# A nanobody against the LTD domain of human lamin tail domain-containing protein 1

We started with a 126-residue nanobody that laid its third binding loop, CDR3, across the strands and neighbouring loops of the target, the LTD domain of human lamin tail domain-containing protein 1. All structures and binding effects here were computed, not measured.

The target: EVGQFTSSSLGDVEIAEVNVKGLFVKLINSSLDKEMAIGDHILQQNVNGQTISLYRFLPNIVMQANSTVTVWAAASEAKHQPPSDFLWKEQDKFRASPDCITILCKPNGQAIAWYTPIH

The starting nanobody: QVQLQESGGGLVQAGGSLRLSCAASGRTFSINAMGWYRQAPGKEREFVATIFRSGITDYADSVKGRFTISRDNAKNTVYLQMNSLKPEDTAVYYCAASDFGDALPPSIMERMMAYWGQGTQVTVSS

Predicted structure:
């Protein structure tokens, strides 16, 4: 009943977690020495072929080496505190169900990380 | 929405060639990937090939070197050139399309396909 997920990436930035209650999505930069520009990157979710949510980072956001970034849904009541914490007021909750695929993309649409159900 | 219509299926002898076409109509500006899947009687649907708006292609191992996917953007049409056909290629071939435009592992990409055609039969006789 509880869905299991795996995280994959082309580089050092991964989707570490989609919170099981849908309160946040956490990214991690696993590089020990390289920061990563994530400005204008897109975090999206897809269910049954349909894009159901799409969050775009503002320009000029950078993830430090060995750090995390969390995008909080409105239901979390978290504070917006860039560059580590971003409140997405327009989205009540993220989808955390086992039918959901979560993807981080460059501004041009290239997928660089995905969080997908195991089955 | 987007409607997909396959054509070009038929009966062909082993070793022969066939070209499938898939024409997209409707809101085609949102299509960023198109691909082919096939289903033989009694089997699960399997990935054949995908082409992305970028021009990147992906193929199932069983068809590499024999099948070529291509697209004509002016006609909103994708093609599957099938050479050196074998009896095990016999199946209904389905065209599919997604608004997601970059490569993911094939099983994940199949789940990203929002639009599906009705299928066209390919039969390869020995």
């Amino acid at each position: 009943e509880v869905g299991q997920f795996t995280s994959s990436s082309l580089g050092d930035v991964e989707i570490a977690e989609v919170n099981v209650k849908g309160l946040f999505v956490k990214l991690i930069n696993s590089s020990l020495d390289k920061e990563m520009a994530i400005g204008d990157h897109i975090l999206q979710q897809n269910v049954n072929g349909q894009t159901i949510s799409l969050y775009r980072f503002l320009p000029n956001i950078v993830m430090q080496a060995n750090s995390t970034v969390t995008v909080w849904a409105a239901a979390s009541e978290a504070k917006h505190q860039p560059p580590s914490d971003f409140l997405w007021k327009e989205q009540d909750k993220f989808r955390a169900s086992p039918d959901c695929i979560t993807i981080l993309c460059k501004p041009n649409g290239q997928a660089i990380a995905w969080y997908t159900p195991i089955h | 929405q987007v409607q997909l219509q396959e054509s070009g299926g038929g009966l062909v002898q082993a070793g022969g060639s066939l070209r499938l076409s898939c024409a997209a109509s409707g809101r085609t500006f949102s299509i960023n990937a198109m691909g082919w899947y096939r289903q033989a009687p009694g089997k699960e649907r399997e990935f054949v090939a995908t082409i992305f708006r970028s021009g990147i292609t992906d193929y199932a191992d069983s068809v590499k070197g024999r099948f070529t996917i291509s697209r004509d953007n002016a006609k909103n049409t994708v093609y599957l050139q099938m050479n050196s056909l074998k009896p095990e290629d016999t199946a209904v071939y389905y065209c599919a399309a997604s608004d997601f435009g970059d490569a993911l592992p094939p099983s994940i990409m199949e789940r990203m396909m929002a639009y599906w055609g009705q299928g066209t039969q390919v039969t390869v006789s020995s």

Numbering ran sequentially along each chain, with no antibody scheme. The binder's Phe100 and Met112 met around target Ile103, its Leu104 and Pro105 rested on target Trp114, and its Ile108 lay against target Ile101 and Thr116. Binder Asp102 and Arg111 hydrogen-bonded to the target backbone at Ala111 and Gly49, respectively.

## The surface around target Ile101 and Ile103

With aspartate 102 to tyrosine, isoleucine 108 to serine and arginine 111 to glutamine in place in the binder, predicted binding fell sharply. The old residues had supplied those hydrogen bonds and covered target Ile101. Small, polar serine may have covered it poorly, but the variant could not be placed reliably, so the cause stayed open. The starting design remained our template, the best design so far.

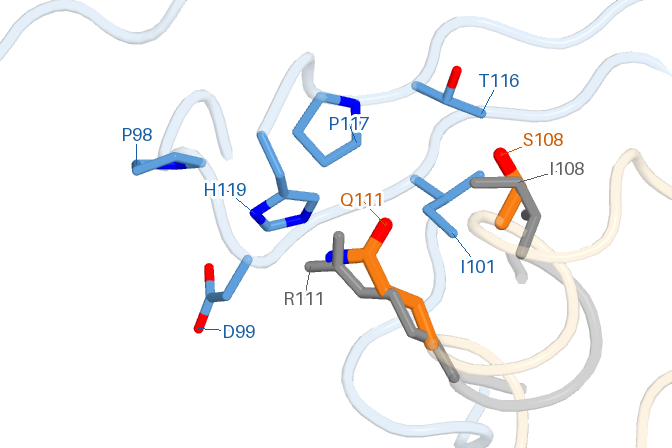
Arginine 111 to glutamine and isoleucine 108 to serine, with old side chains gray, new ones orange, and target residues including Ile101 and Thr116 blue. Throughout, dashed lines are the polar contacts of just the one model drawn; a bond that most other predictions lack is treated as absent in the text.

Due to arginine 53 to tryptophan, methionine 112 to leucine and alanine 114 to glycine, the modelled interaction was reinforced, and this variant became the template. Leu112 met target Asn46, Ile101 and Ile103 as methionine had, perhaps with less flexibility to lose. Gly114 only brushed target Asn48, Gly49 and Gln50, where alanine had rested on Gly49. Position 53 had no lasting contact either way, and binder Ile108 left target Ile101, so the contacts offered no clear explanation.

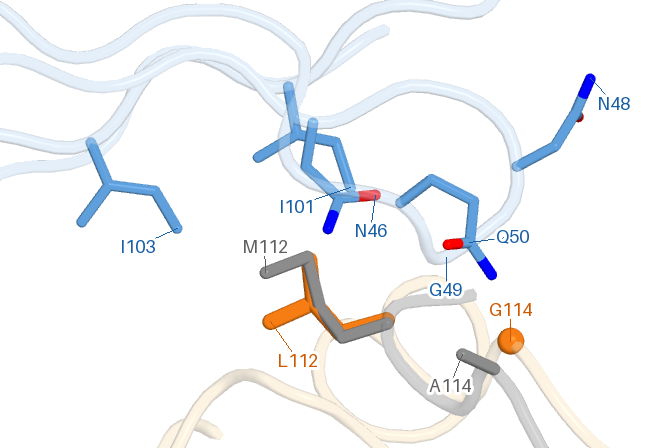
Methionine 112 to leucine and alanine 114 to glycine, with target Asn46, Gly49, Ile101 and Ile103.

Next came aspartate 99 to threonine, phenylalanine 100 to valine and alanine 103 to glycine, and predicted binding was stronger than the template's. Thr99 gave up hydrogen bonds to target Thr51, Val100 only skimmed the surface phenylalanine had covered, and Gly103 came lightly against the target. However, binder Gly101 now paired backbone to backbone with target Gly109, and Asp102 exchanged its earlier bond to target Ala111 for a similar pairing. Smaller side chains may have let the backbones approach. All three changes were carried forward.

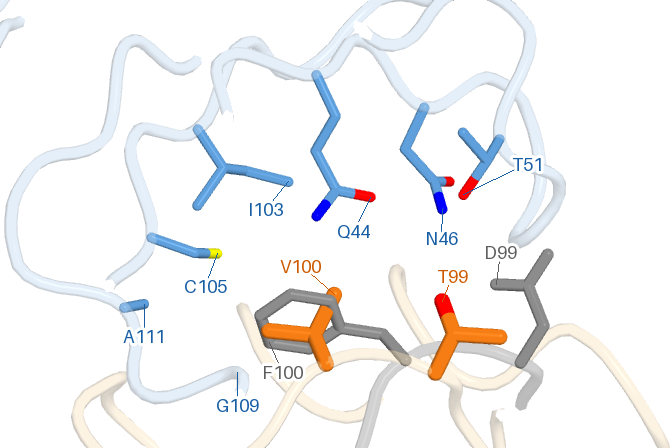
Phenylalanine 100 to valine and aspartate 99 to threonine, with target Gln44, Thr51, Ile103 and Gly109.

## CDR3 along target Ala111 and Trp114

Valine 100 to lysine, leucine 104 to aspartate and tyrosine 115 to asparagine: a much worse binder, by prediction. Leu104 had lain against target Ala111 and Trp114, Val100 near target Ile103, and Tyr115 lightly against target Gln50. No dependable arrangement emerged, though burying charges on the nonpolar patch would plausibly have been costly.

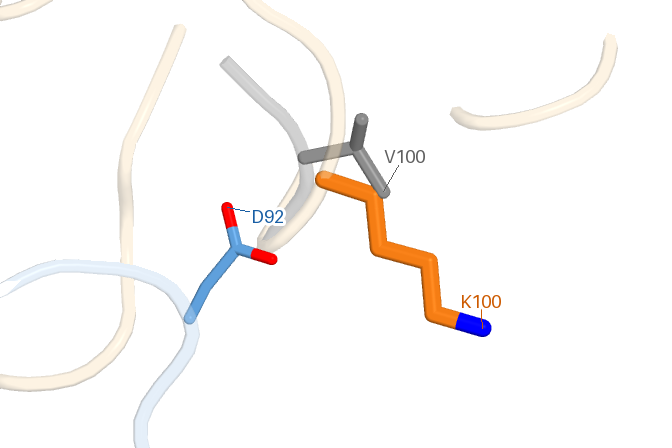
Valine 100 to lysine, with the old binder laid onto the new pose and target Asp92 drawn.

Per the model, asparagine 32 to histidine, aspartate 102 to leucine and leucine 104 to methionine probably lowered affinity a great deal. His32 gained a hydrogen bond to the backbone of target Asn108, Leu102 added contact with target Gln110, and Met104 kept leucine's partners. Binder Arg111, though, lost its backbone bond to target Gly49 while gaining a bond to target His119. That loss may have outweighed the additions.

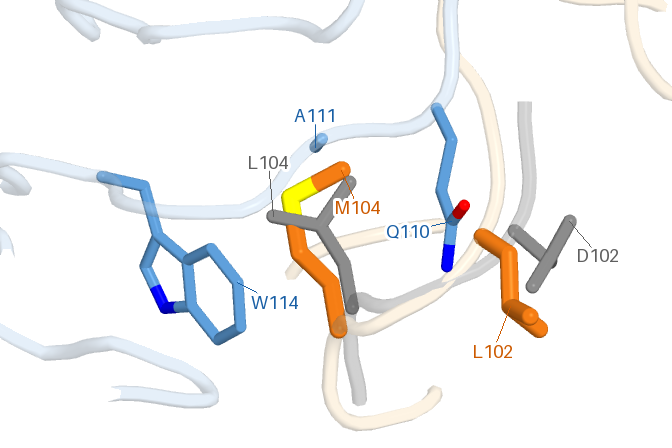
Aspartate 102 to leucine and leucine 104 to methionine, with target Gln110, Ala111 and Trp114.

With valine 100 to phenylalanine, glycine 103 to proline and leucine 104 to isoleucine in place, computed binding dropped steeply. The template's contacts, including Leu104 against target Trp114, gave way to an uncertain placement. Phenylalanine had been accommodated earlier, so one suspect was proline, which restricts the backbone where glycine frees it.

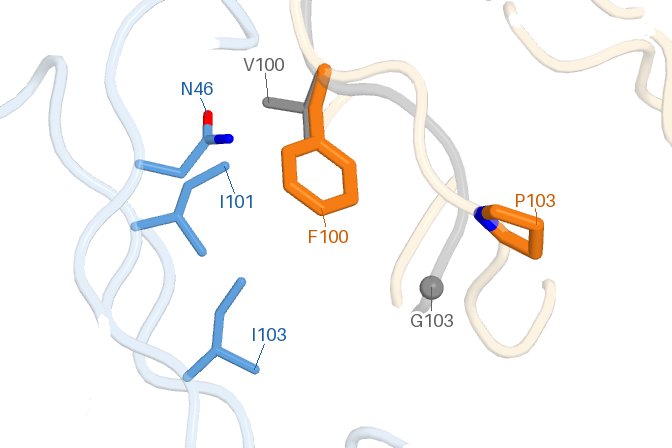
Valine 100 to phenylalanine and glycine 103 to proline, with the old binder laid onto the new pose beside target Asn46, Ile101 and Ile103.

## Around the target's Gly49 loop

Due to valine 100 to asparagine, methionine 113 to asparagine and tyrosine 115 to leucine, the predicted interaction was badly undermined. The old residues had only grazed the target, near Ile103, Gly49 and Gln50 respectively, and the variant found no convincing fit. Such light contacts explained little, though these side chains may have supported the shape of CDR3.

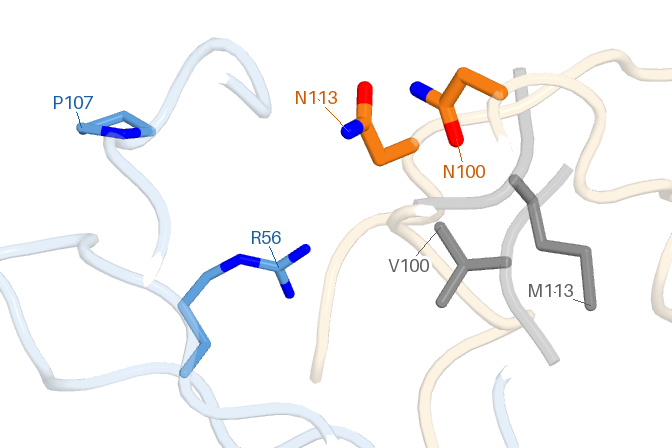
Valine 100 to asparagine and methionine 113 to asparagine, with the old binder laid onto the new pose beside target Arg56 and Pro107.

For the variant carrying aspartate 102 to tyrosine, arginine 111 to leucine and leucine 112 to asparagine, expected binding was about on par with the template's. The bonds to target Ala111 and Gly49 survived the new side chains, as backbone bonds can. Asn112 traded nonpolar contact for a hydrogen bond to target Asn46, while binder Val100 and Leu104 settled against target Ile103, perhaps compensating. The template stayed.

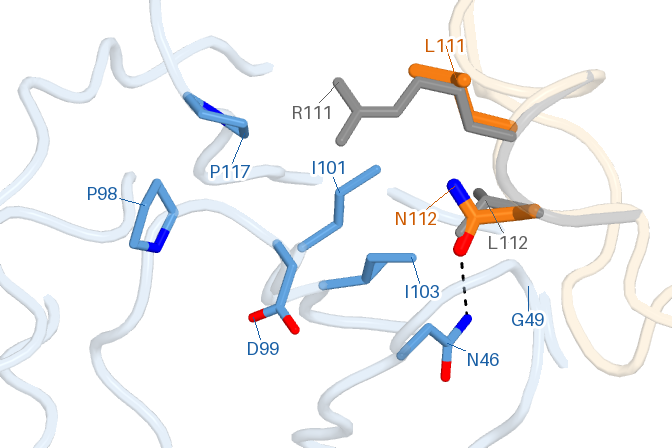
Arginine 111 to leucine and leucine 112 to asparagine, with target Asn46, Gly49, Ile101 and Ile103.

Glycine 101 to histidine, arginine 111 to threonine and tyrosine 115 to serine: a far poorer binder in the model. Gly101 and Arg111 had paired with the backbone of target Gly109 and Gly49, and the arginine had also leaned on target Ile101 and Pro117. Histidine may have crowded the close backbone approach, but there was no trustworthy structure to check.

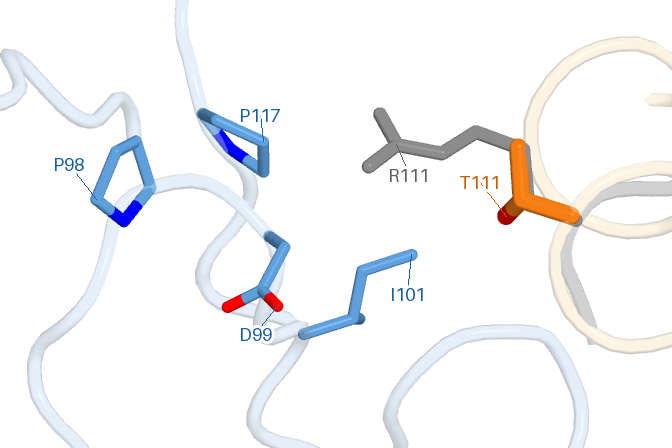
Arginine 111 to threonine, with target Pro98, Asp99, Ile101 and Pro117.

## CDR1, CDR2 and the flanks of CDR3

Per the model, phenylalanine 29 to serine, asparagine 32 to leucine and isoleucine 56 to valine probably boosted affinity greatly, and this variant became the template. Positions 29 and 56 had no persistent target contact before or after, and Leu32 skimmed target Asn108 and Gly109 just as asparagine had. Binder Val100 did settle against target Ile103. That hinted at an indirect effect on CDR3, but hardly explained so large a gain.

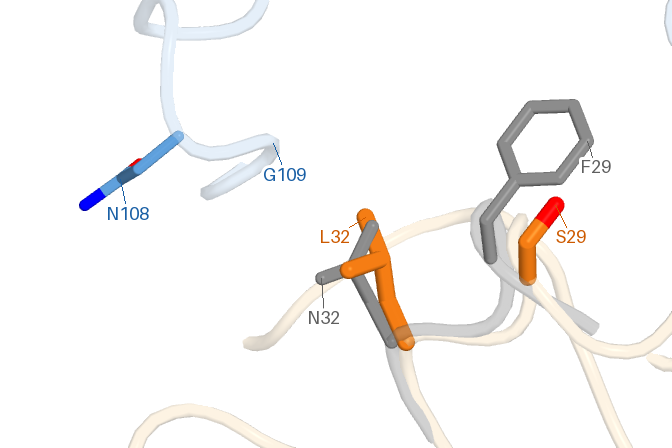
Asparagine 32 to leucine and phenylalanine 29 to serine, with target Asn108 and Gly109.

With valine 100 to tyrosine, aspartate 102 to glutamine and tyrosine 115 to serine in place, predicted binding fell a long way. Yet Tyr100 kept contact with target Ile103 and hydrogen-bonded to target Asn46 and Thr51, while Gln102 kept its backbone bond and reached target Gln110. Ser115 lost only a faint touch on target Gln50. The contacts did not account for the fall.

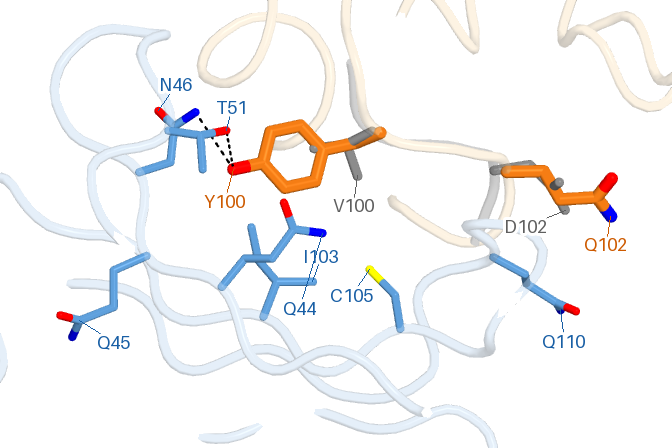
Valine 100 to tyrosine and aspartate 102 to glutamine, with target Asn46, Thr51, Ile103 and Gln110.

Due to glycine 101 to asparagine, glycine 114 to asparagine and tyrosine 115 to threonine, the computed interaction was severely weakened. In the template, the glycines had hydrogen-bonded through their backbones to target Gly109 and Gln50, respectively. The variant had no credible placement, possibly because these sites left little room for asparagine, or because the loop needed Tyr115.

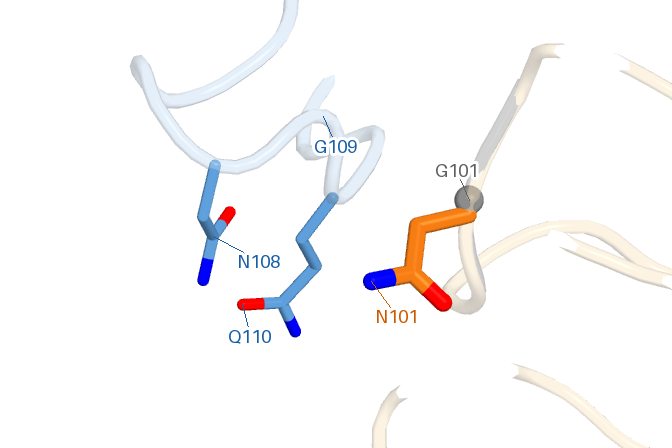
Glycine 101 to asparagine, with target Asn108, Gly109 and Gln110.

Next came valine 100 to isoleucine, leucine 104 to isoleucine and leucine 112 to asparagine, and modelled binding was far weaker than the template's. Both isoleucines reached target Ile103, but Asn112 retained only target Ile101, and binder Arg111 lost both that residue and its backbone bond to target Gly49. Asn112 had been tolerated in a variant that kept this bond, so the combination may have displaced the loop.

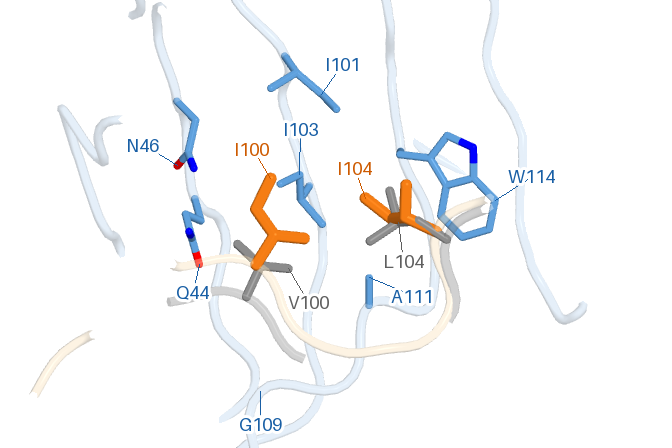
Leucine 104 to isoleucine and valine 100 to isoleucine, with target Asn46, Ile103, Ala111 and Trp114.

Methionine 34 to valine, threonine 57 to leucine and glycine 114 to alanine: essentially no change in predicted binding. Positions 34 and 57 made no sustained target contact in either form. Ala114 lacked glycine's bond to target Gln50 and binder Val100 eased off target Ile103, while Asp102 gained contact with target Gln110, perhaps offsetting this. The template was retained.

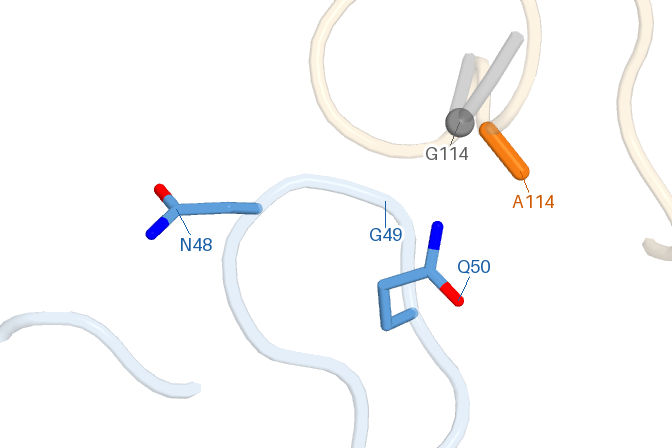
Glycine 114 to alanine, with target Asn48, Gly49 and Gln50.

## The interface as a whole

The best design overall carried Ser29, Leu32, Trp53, Val56, Thr99, Val100, Gly103, Leu112 and Gly114. It was predicted to bind far better than the start, with a confidently modelled interface.

Its sequence: QVQLQESGGGLVQAGGSLRLSCAASGRTSSILAMGWYRQAPGKEREFVATIFWSGVTDYADSVKGRFTISRDNAKNTVYLQMNSLKPEDTAVYYCAASTVGDGLPPSIMERLMGYWGQGTQVTVSS

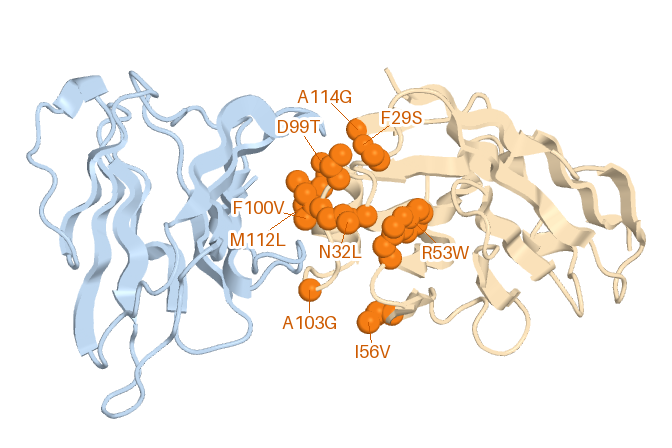
The whole final complex, with the target pale blue, the binder pale orange and the side chains that differ from the start as orange spheres.

So what did this target want? The predictions favored a CDR3 held by its backbone, with binder positions 101, 102 and 111 bonded to target Gly109, Ala111 and Gly49. Side chains could vary at 102 and 111, while glycine seemed to suit 101 and 103, and glycine or alanine 114.

They also favored moderately sized nonpolar side chains: binder Val100 on target Ile103, Leu104 and Pro105 on target Trp114, Ile108 on target Thr116, and Leu112 across target Ile101 and Ile103. Changes in CDR1 and CDR2 mattered as a group, despite little direct contact.

The predictions argued against putting charges on the nonpolar patch, losing the bond to target Gly49, and trusting extra contacts alone. Every variant that replaced binder Val100, Gly101, Leu104 or Tyr115 fared far worse, although none of those changes was tested by itself.